# Shaping a minibinder for a Streptomycetaceae integrase

The target is an integrase from Streptomycetaceae, possibly a single domain of it: MSSYDFPDDLLQAQRAWYTAYRQLAQEKNPAQTTVLRRTLQRLSVRIATHPYWATIPGRAPAARMALKQQTWAPETEEARR

The starting design is a 73-residue minibinder: MNPVLKEIKKEFPDFYDTAVTLFYYFKESKSKDNKKEVLDLAKELAENIKGPDLEDFRKAMRILLKYLEKISN

Modelled complex:
Amino acid sequence: MSSYDFPDDLLQAQRAWYTAYRQLAQEKNPAQTTVLRRTLQRLSVRIATHPYWATIPGRAPAARMALKQQTWAPETEEARR
Amino acid sequence: MNPVLKEIKKEFPDFYDTAVTLFYYFKESKSKDNKKEVLDLAKELAENIKGPDLEDFRKAMRILLKYLEKISN
Repeated sequence: MSSYDFPDDLLQAQRAWYTAYRQLAQEKNPAQTTVLRRTLQRLSVRIATHPYWATIPGRAPAARMALKQQTWAPETEEARR
Repeated sequence: MNPVLKEIKKEFPDFYDTAVTLFYYFKESKSKDNKKEVLDLAKELAENIKGPDLEDFRKAMRILLKYLEKISN
């Protein structure tokens, strides 16, 4: 579906966001949930304000969707089939 | 759903995930310093971030900031 050539730092930020999000979903320790929420905050802002989006015509909603679709699966998961 | 997040989802859907992330970090934090960190960040994003593609993001952050300042008392 995606024809976008996302920069590596943008791909890594979105993957790290999903990793932190999944960790937060199963975290019981309040101190660790605070750390994970701070991580999500920093990554979410970096993704939203990344300069790559300025290279996409218009507001780039399709590109932002494609980034999520391309990266939501865990990178170490072997179920790429 | 909180009305501020509902408004941002409707008007600025591309930035809804960021708004949700900041909102819940603010709301769930028990630390005054962490809440201030989010307010300072939201203000910086609403007022000082530059770029022609970021006008909607700045608008979304202004809406969020206004609400968070209101409830921070």

The site is mostly helical. One stretch of the target runs from R37 and R38 through L40, Q41, S44 and V45 to A48 and T49. Target W17, W53, A54, P61, R64 and K68 also line the site, with G58 and R59 in a loop. All structures and effects on binding described here come from computational prediction, not from laboratory measurement.

## The binder's loop and the helices flanking it

What comes of D53E, which lengthens an acidic side chain in a binder loop?

Result: The change is expected to enhance affinity greatly, and it is kept. The starting design cannot be placed reliably on the target, whereas E53 rests against target W53 and A54. The extra methylene may supply the reach needed to meet them.

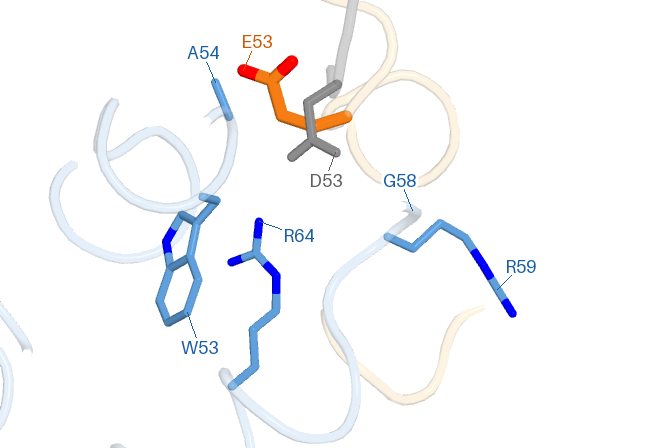
D53E near target W53, A54 and R59, with the old side chain gray, the new one orange and target residues blue. Each close-up shows one of several predicted models, with close polar atoms joined by dashes; the text follows the consensus of the predictions, so the two can differ.

How does a larger side chain fare in binder helix 4, with A60I?

Result: This variant is predicted to bind more weakly. Neither residue keeps a steady hold on the target, but the binder shifts: its D17 loses a salt bridge to target K68, and its T21 leaves target L40 and S44. The bulk may disturb the binder's own packing.

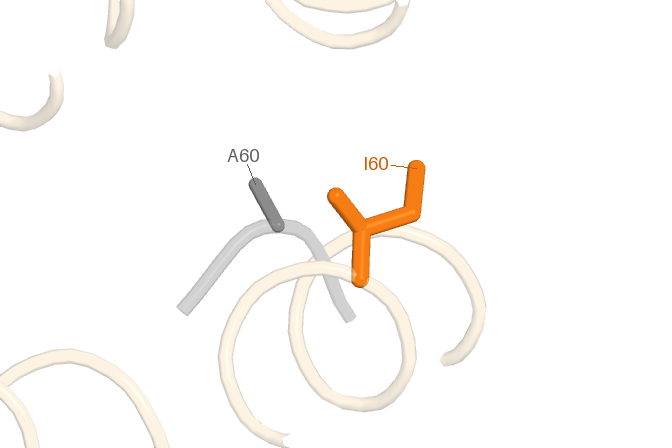
A60I, with the old binder laid onto the new pose and no target residue near enough to draw.

Does moving a side chain's branch point, with L45I in binder helix 3, matter?

Result: Predicted affinity is about the same, so L45 stays. Either isomer lies against target V45, suggesting some freedom in hydrophobic shape. The hydrogen bond to target S44 passes from binder T21 to T18.

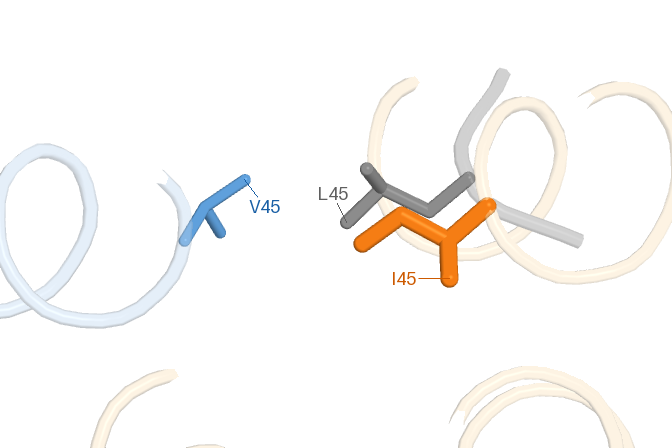
L45I beside target V45.

What about an aromatic ring in the binder loop, E53W?

Result: It is inferior by the score to the best design so far. The tryptophan keeps target A54 but trades target W53 for P51. The hydrogen bond to target S44 also moves from binder T21 to T18, though that carries no clear cost in the previous step.

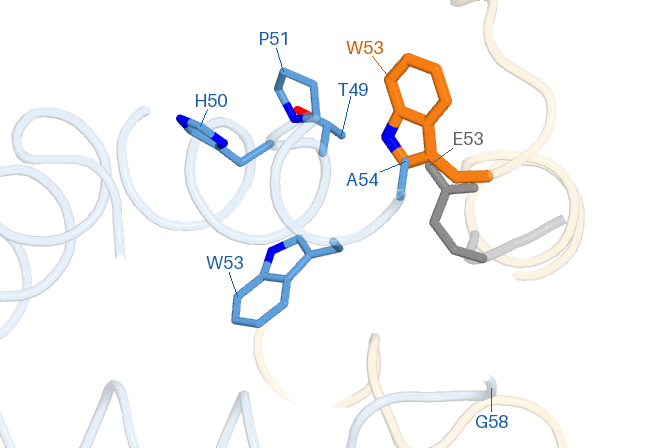
E53W among target P51, W53 and A54.

## The arginine patch and the central helical face

What happens when E37D shortens an acid in binder helix 3?

Result: A large drop in affinity is expected. Binder E37 forms a salt bridge with target R38, while the aspartate variant has no dependable placement. The shorter side chain plausibly holds its charge too far from the arginine.

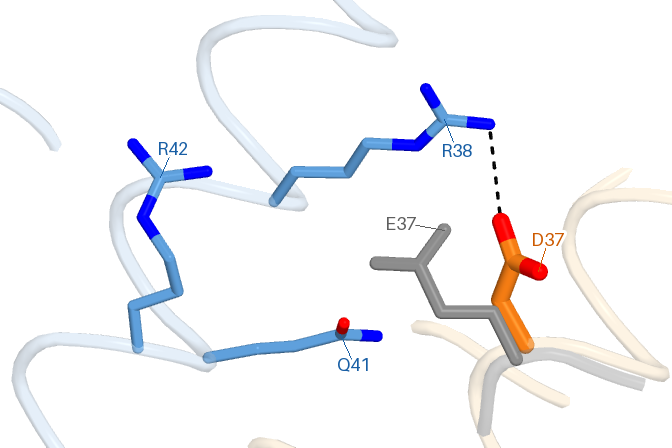
E37D near target R38, Q41 and R42.

How do L54K in the binder loop and D56N in helix 4 fare together?

Result: The pair is far inferior by the score. Binder L54 lies against target T49 and D56 pairs with target R59, but after the changes the binding position is uncertain. Charging a hydrophobic contact or neutralizing the acid could each be responsible.

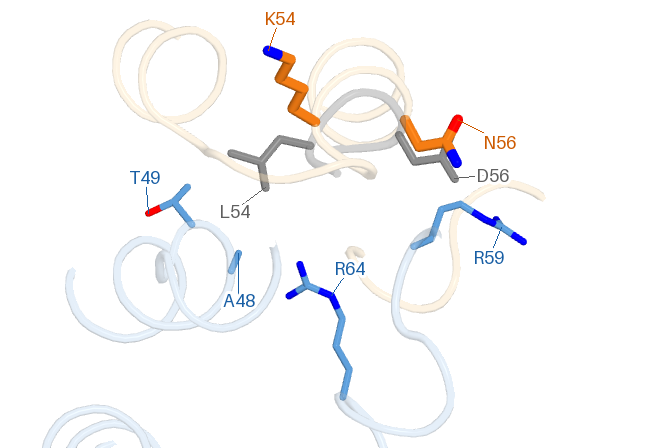
L54K and D56N laid onto the earlier design's pose, near target T49 and R59.

Suppose E28L replaces an acid in binder helix 2 with a hydrocarbon: what follows?

Result: The change is expected to reduce affinity. Both side chains touch target R37, but leucine offers its positive charge no partner, which may explain the loss.

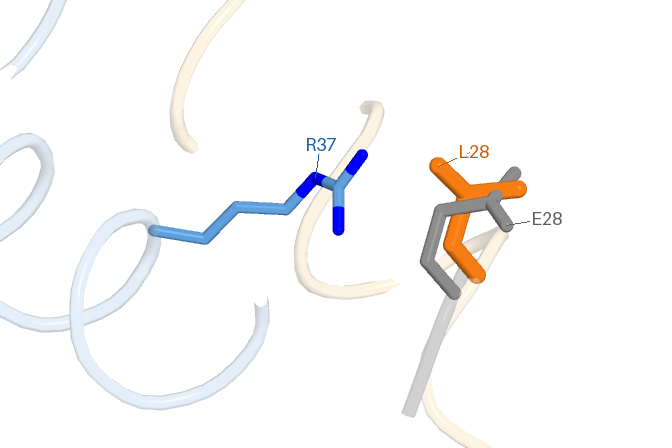
E28L beside target R37.

What does an added hydroxyl do, with F57Y in binder helix 4?

Result: The design is predicted to bind much more weakly. F57 sits against target A48 and T49, whereas the tyrosine variant cannot be docked with confidence. There may be no room, or no polar partner, for the hydroxyl.

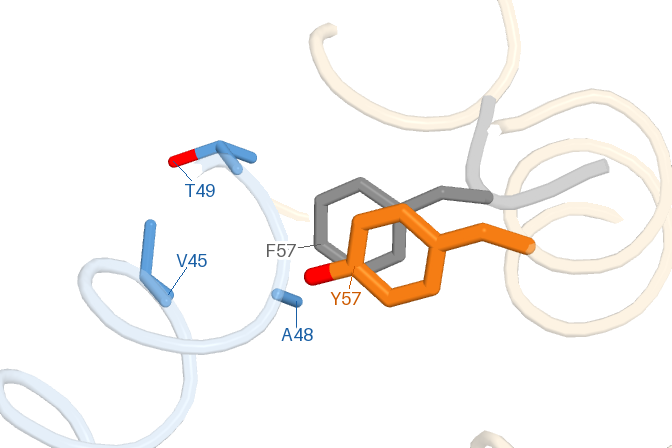
F57Y near target V45, A48 and T49.

What if two binder side chains shrink, with T21A in helix 2 and F57L in helix 4?

Result: This variant is predicted to bind far more tightly, and both changes are carried forward. A21 keeps target L40 and Q41 but gives up the hydrogen bond to S44, while L57 only grazes target A48 and T49. Binder Y24 now meets target R37, binder E28 forms a salt bridge with that arginine, and binder L54 leaves target T49. Smaller residues may let the binder settle toward R37, but neither change can be credited alone.

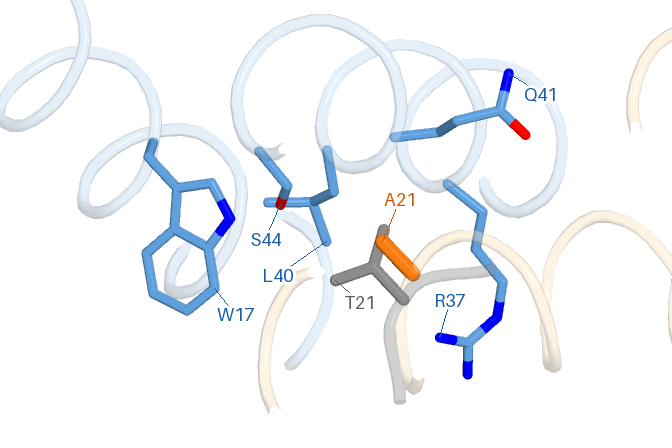
T21A among target W17, L40, Q41 and S44.

How is a smaller, polar residue received in binder helix 3, with L41T?

Result: It is superior by the score and joins the best design so far. Leucine touches target Q41 and V45, threonine only Q41. However, binder E37 now rests on target R38 and hydrogen bonds to target Q41, and binder L54 regains target T49. The benefit may come from letting other residues fit better.

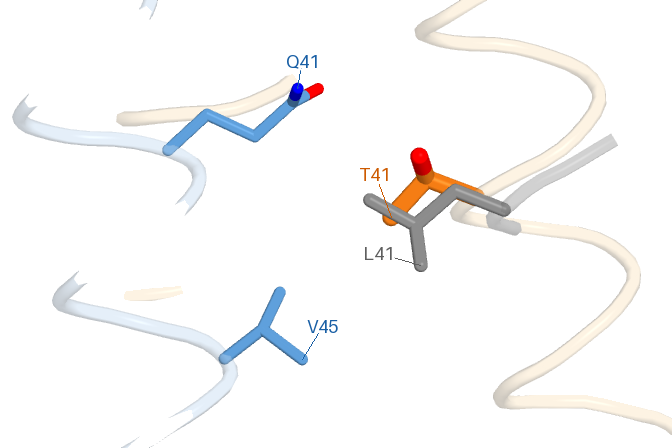
L41T beside target Q41 and V45.

## The loop contacts and the surroundings of target Q41

What follows when two acids in binder loops become aromatic, with D14Y and E53F?

Result: Together they are expected to reduce affinity sharply. Binder position 14 still meets target P61 and R64, and position 53 still meets target W53 and A54, although binder L54 loses target T49. The contacts hardly explain so large an effect. Removing negative charge near a basic surface may contribute, but this step cannot separate the changes.

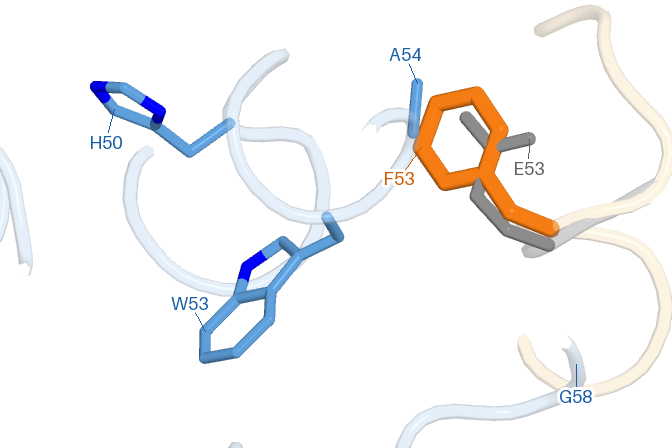
E53F near target H50, W53 and A54.

And if L22G removes a side chain from binder helix 2?

Result: Weaker binding is predicted. Leucine leans on target Q41, which glycine scarcely reaches, and binder E37 loses its hold on target R38 and Q41. New contacts from binder T18 to the backbone of target S44, and from binder A21 to target Q41, apparently do not compensate. Glycine may also loosen the helix.

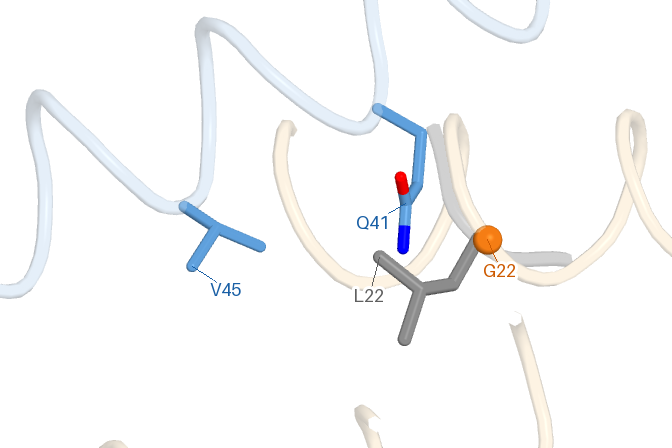
L22G near target Q41 and V45.

Where does D17Y, also in binder helix 2, leave the design?

Result: It is inferior by the score. Tyrosine preserves the contact with target W17 but forfeits the salt bridge to target K68, the likely cost. Binder A21 also replaces T41 against target Q41.

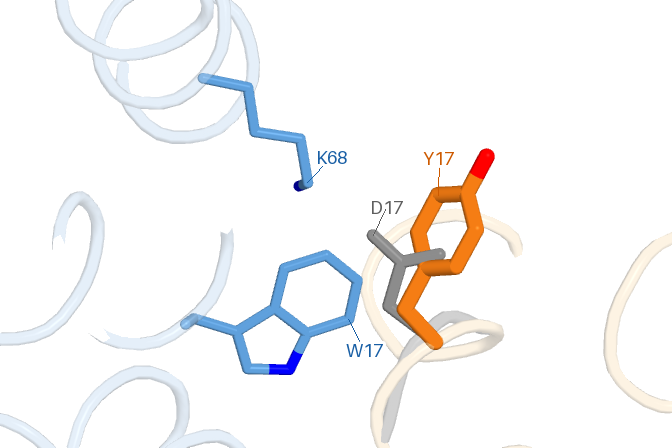
D17Y beside target W17 and K68.

What is the effect of a large ring in binder helix 3, V38F?

Result: The variant is predicted to bind far more weakly. Valine only brushes target Q41, and with phenylalanine no trustworthy arrangement of the complex emerges. The ring may crowd the interface or the binder's own helices, since a light contact need not mean spare room.

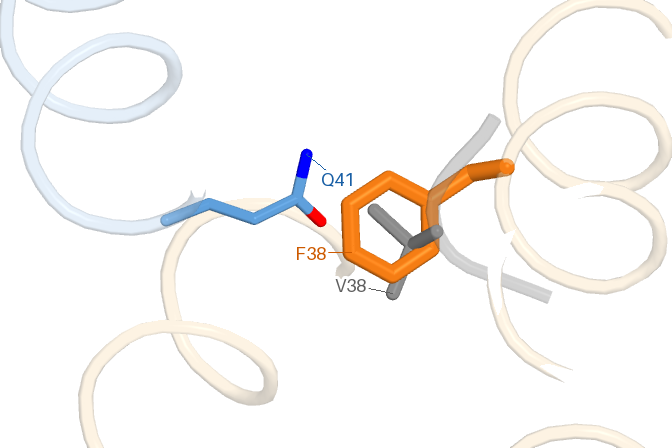
V38F laid onto the earlier design's pose, near target Q41.

How does a small, neutral residue do in the same helix, with E37S?

Result: This is expected to reduce affinity. Glutamate supplies packing and a salt bridge at target R38 and a hydrogen bond to target Q41, while serine makes no lasting contact. Binder A21 again replaces T41 against that glutamine. Taken with E37D, this suggests that both length and charge matter.

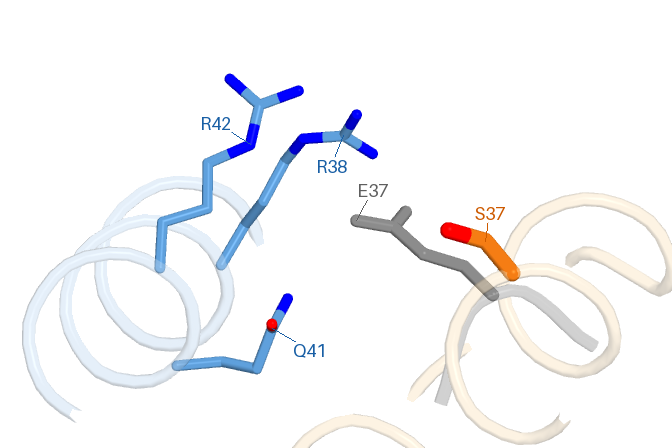
E37S near target R38, Q41 and R42.

## The surfaces at target W53 and R37

What does the binder loop change E53W do now that A21, T41 and L57 are present?

Result: It is about level by the score, and E53 stays. The tryptophan now touches target W53 and A54, as glutamate does, though binder L54 loses target T49. Retaining target W53 may be why the same change is tolerated in this setting.

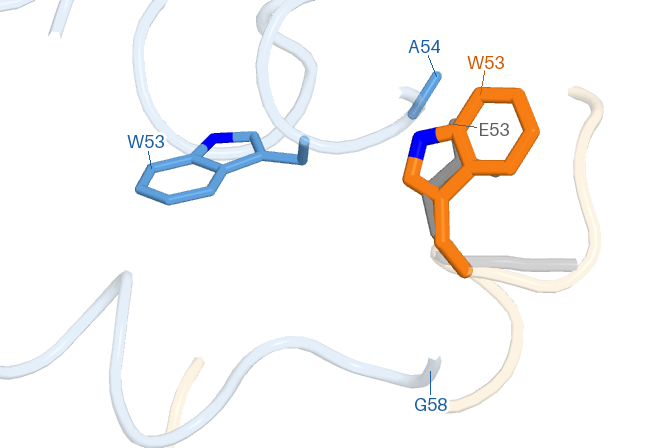
E53W beside target W53, A54 and G58.

Does the length of the acid matter in binder helix 2, with E28D?

Result: Expected affinity is essentially unchanged, so E28 remains. In the best design so far, glutamate touches target R37 without the salt bridge seen earlier, while aspartate both touches and bridges it. Alongside E28L, this suggests that charge matters more here than exact geometry.

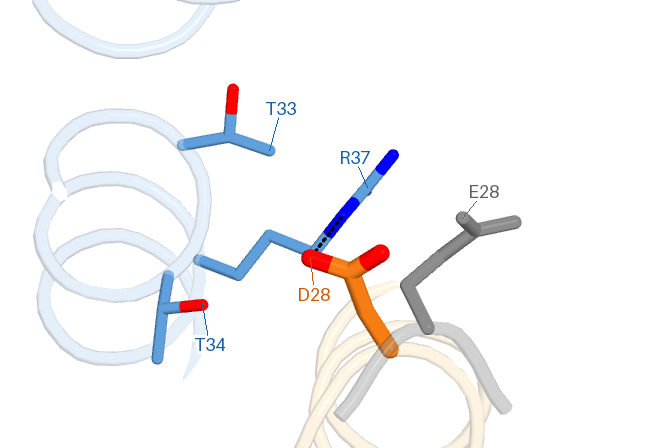
E28D near target T33, T34 and R37.

What comes of trading a ring for a branched chain in binder helix 2, with Y25L?

Result: The design is predicted to bind much more weakly. Like tyrosine, leucine meets target R37, R38 and Q41, yet binder D14, T18 and A21 lose target P61, S44 and L40, respectively, with A21 moving to target Q41. The broad ring may set how the whole helix lies.

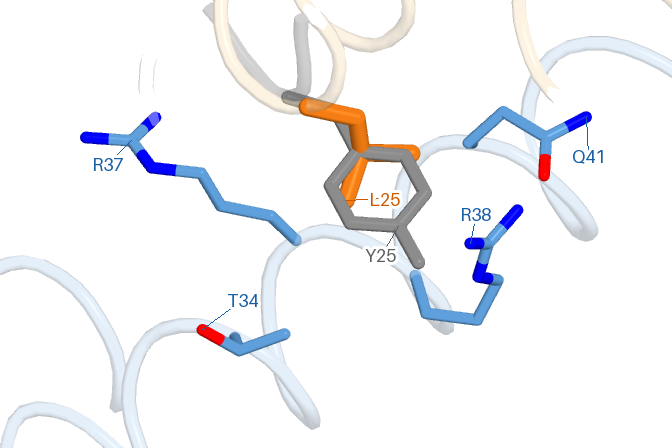
Y25L among target T34, R37, R38 and Q41.

## The whole interface

The best design overall carries T21A, L41T, D53E and F57L. Its interface is modelled with confidence, and it is predicted to bind far more tightly than the start.

Its sequence is: MNPVLKEIKKEFPDFYDTAVALFYYFKESKSKDNKKEVLDTAKELAENIKGPELEDLRKAMRILLKYLEKISN

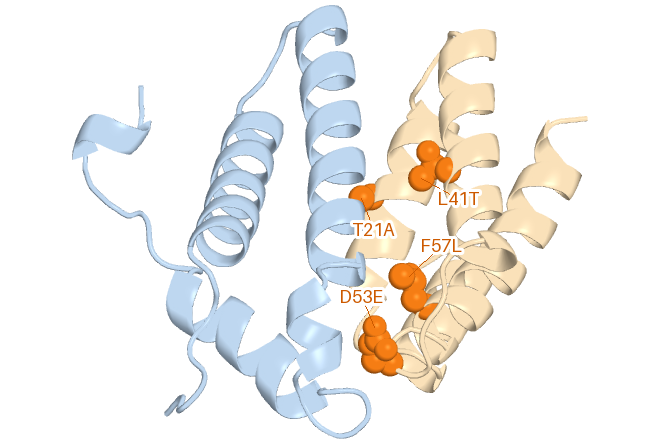
The final complex, with the target pale blue, the binder pale orange and side chains that differ from the start as orange spheres.

What does this target want from a binder? The predictions favor acids facing its basic residues: binder D17 at target K68, either acid at binder position 28 near target R37, and the full reach of binder E37 at target R38. Binder D56 pairs with target R59, though it is never changed alone. At binder position 53, glutamate is much preferred to aspartate, and tryptophan at best matches it.

Along the target's central helix, the predictions favor the aromatic binder Y25, leucine at 22, and leucine or isoleucine at 45. They also favor modest size nearby, with binder T41, V38, and A21 and L57 as a pair. They disfavor added bulk at binder positions 38 and 60, tyrosine at 57, glycine at 22, and neutral replacements for the acids at 17, 28 and 37.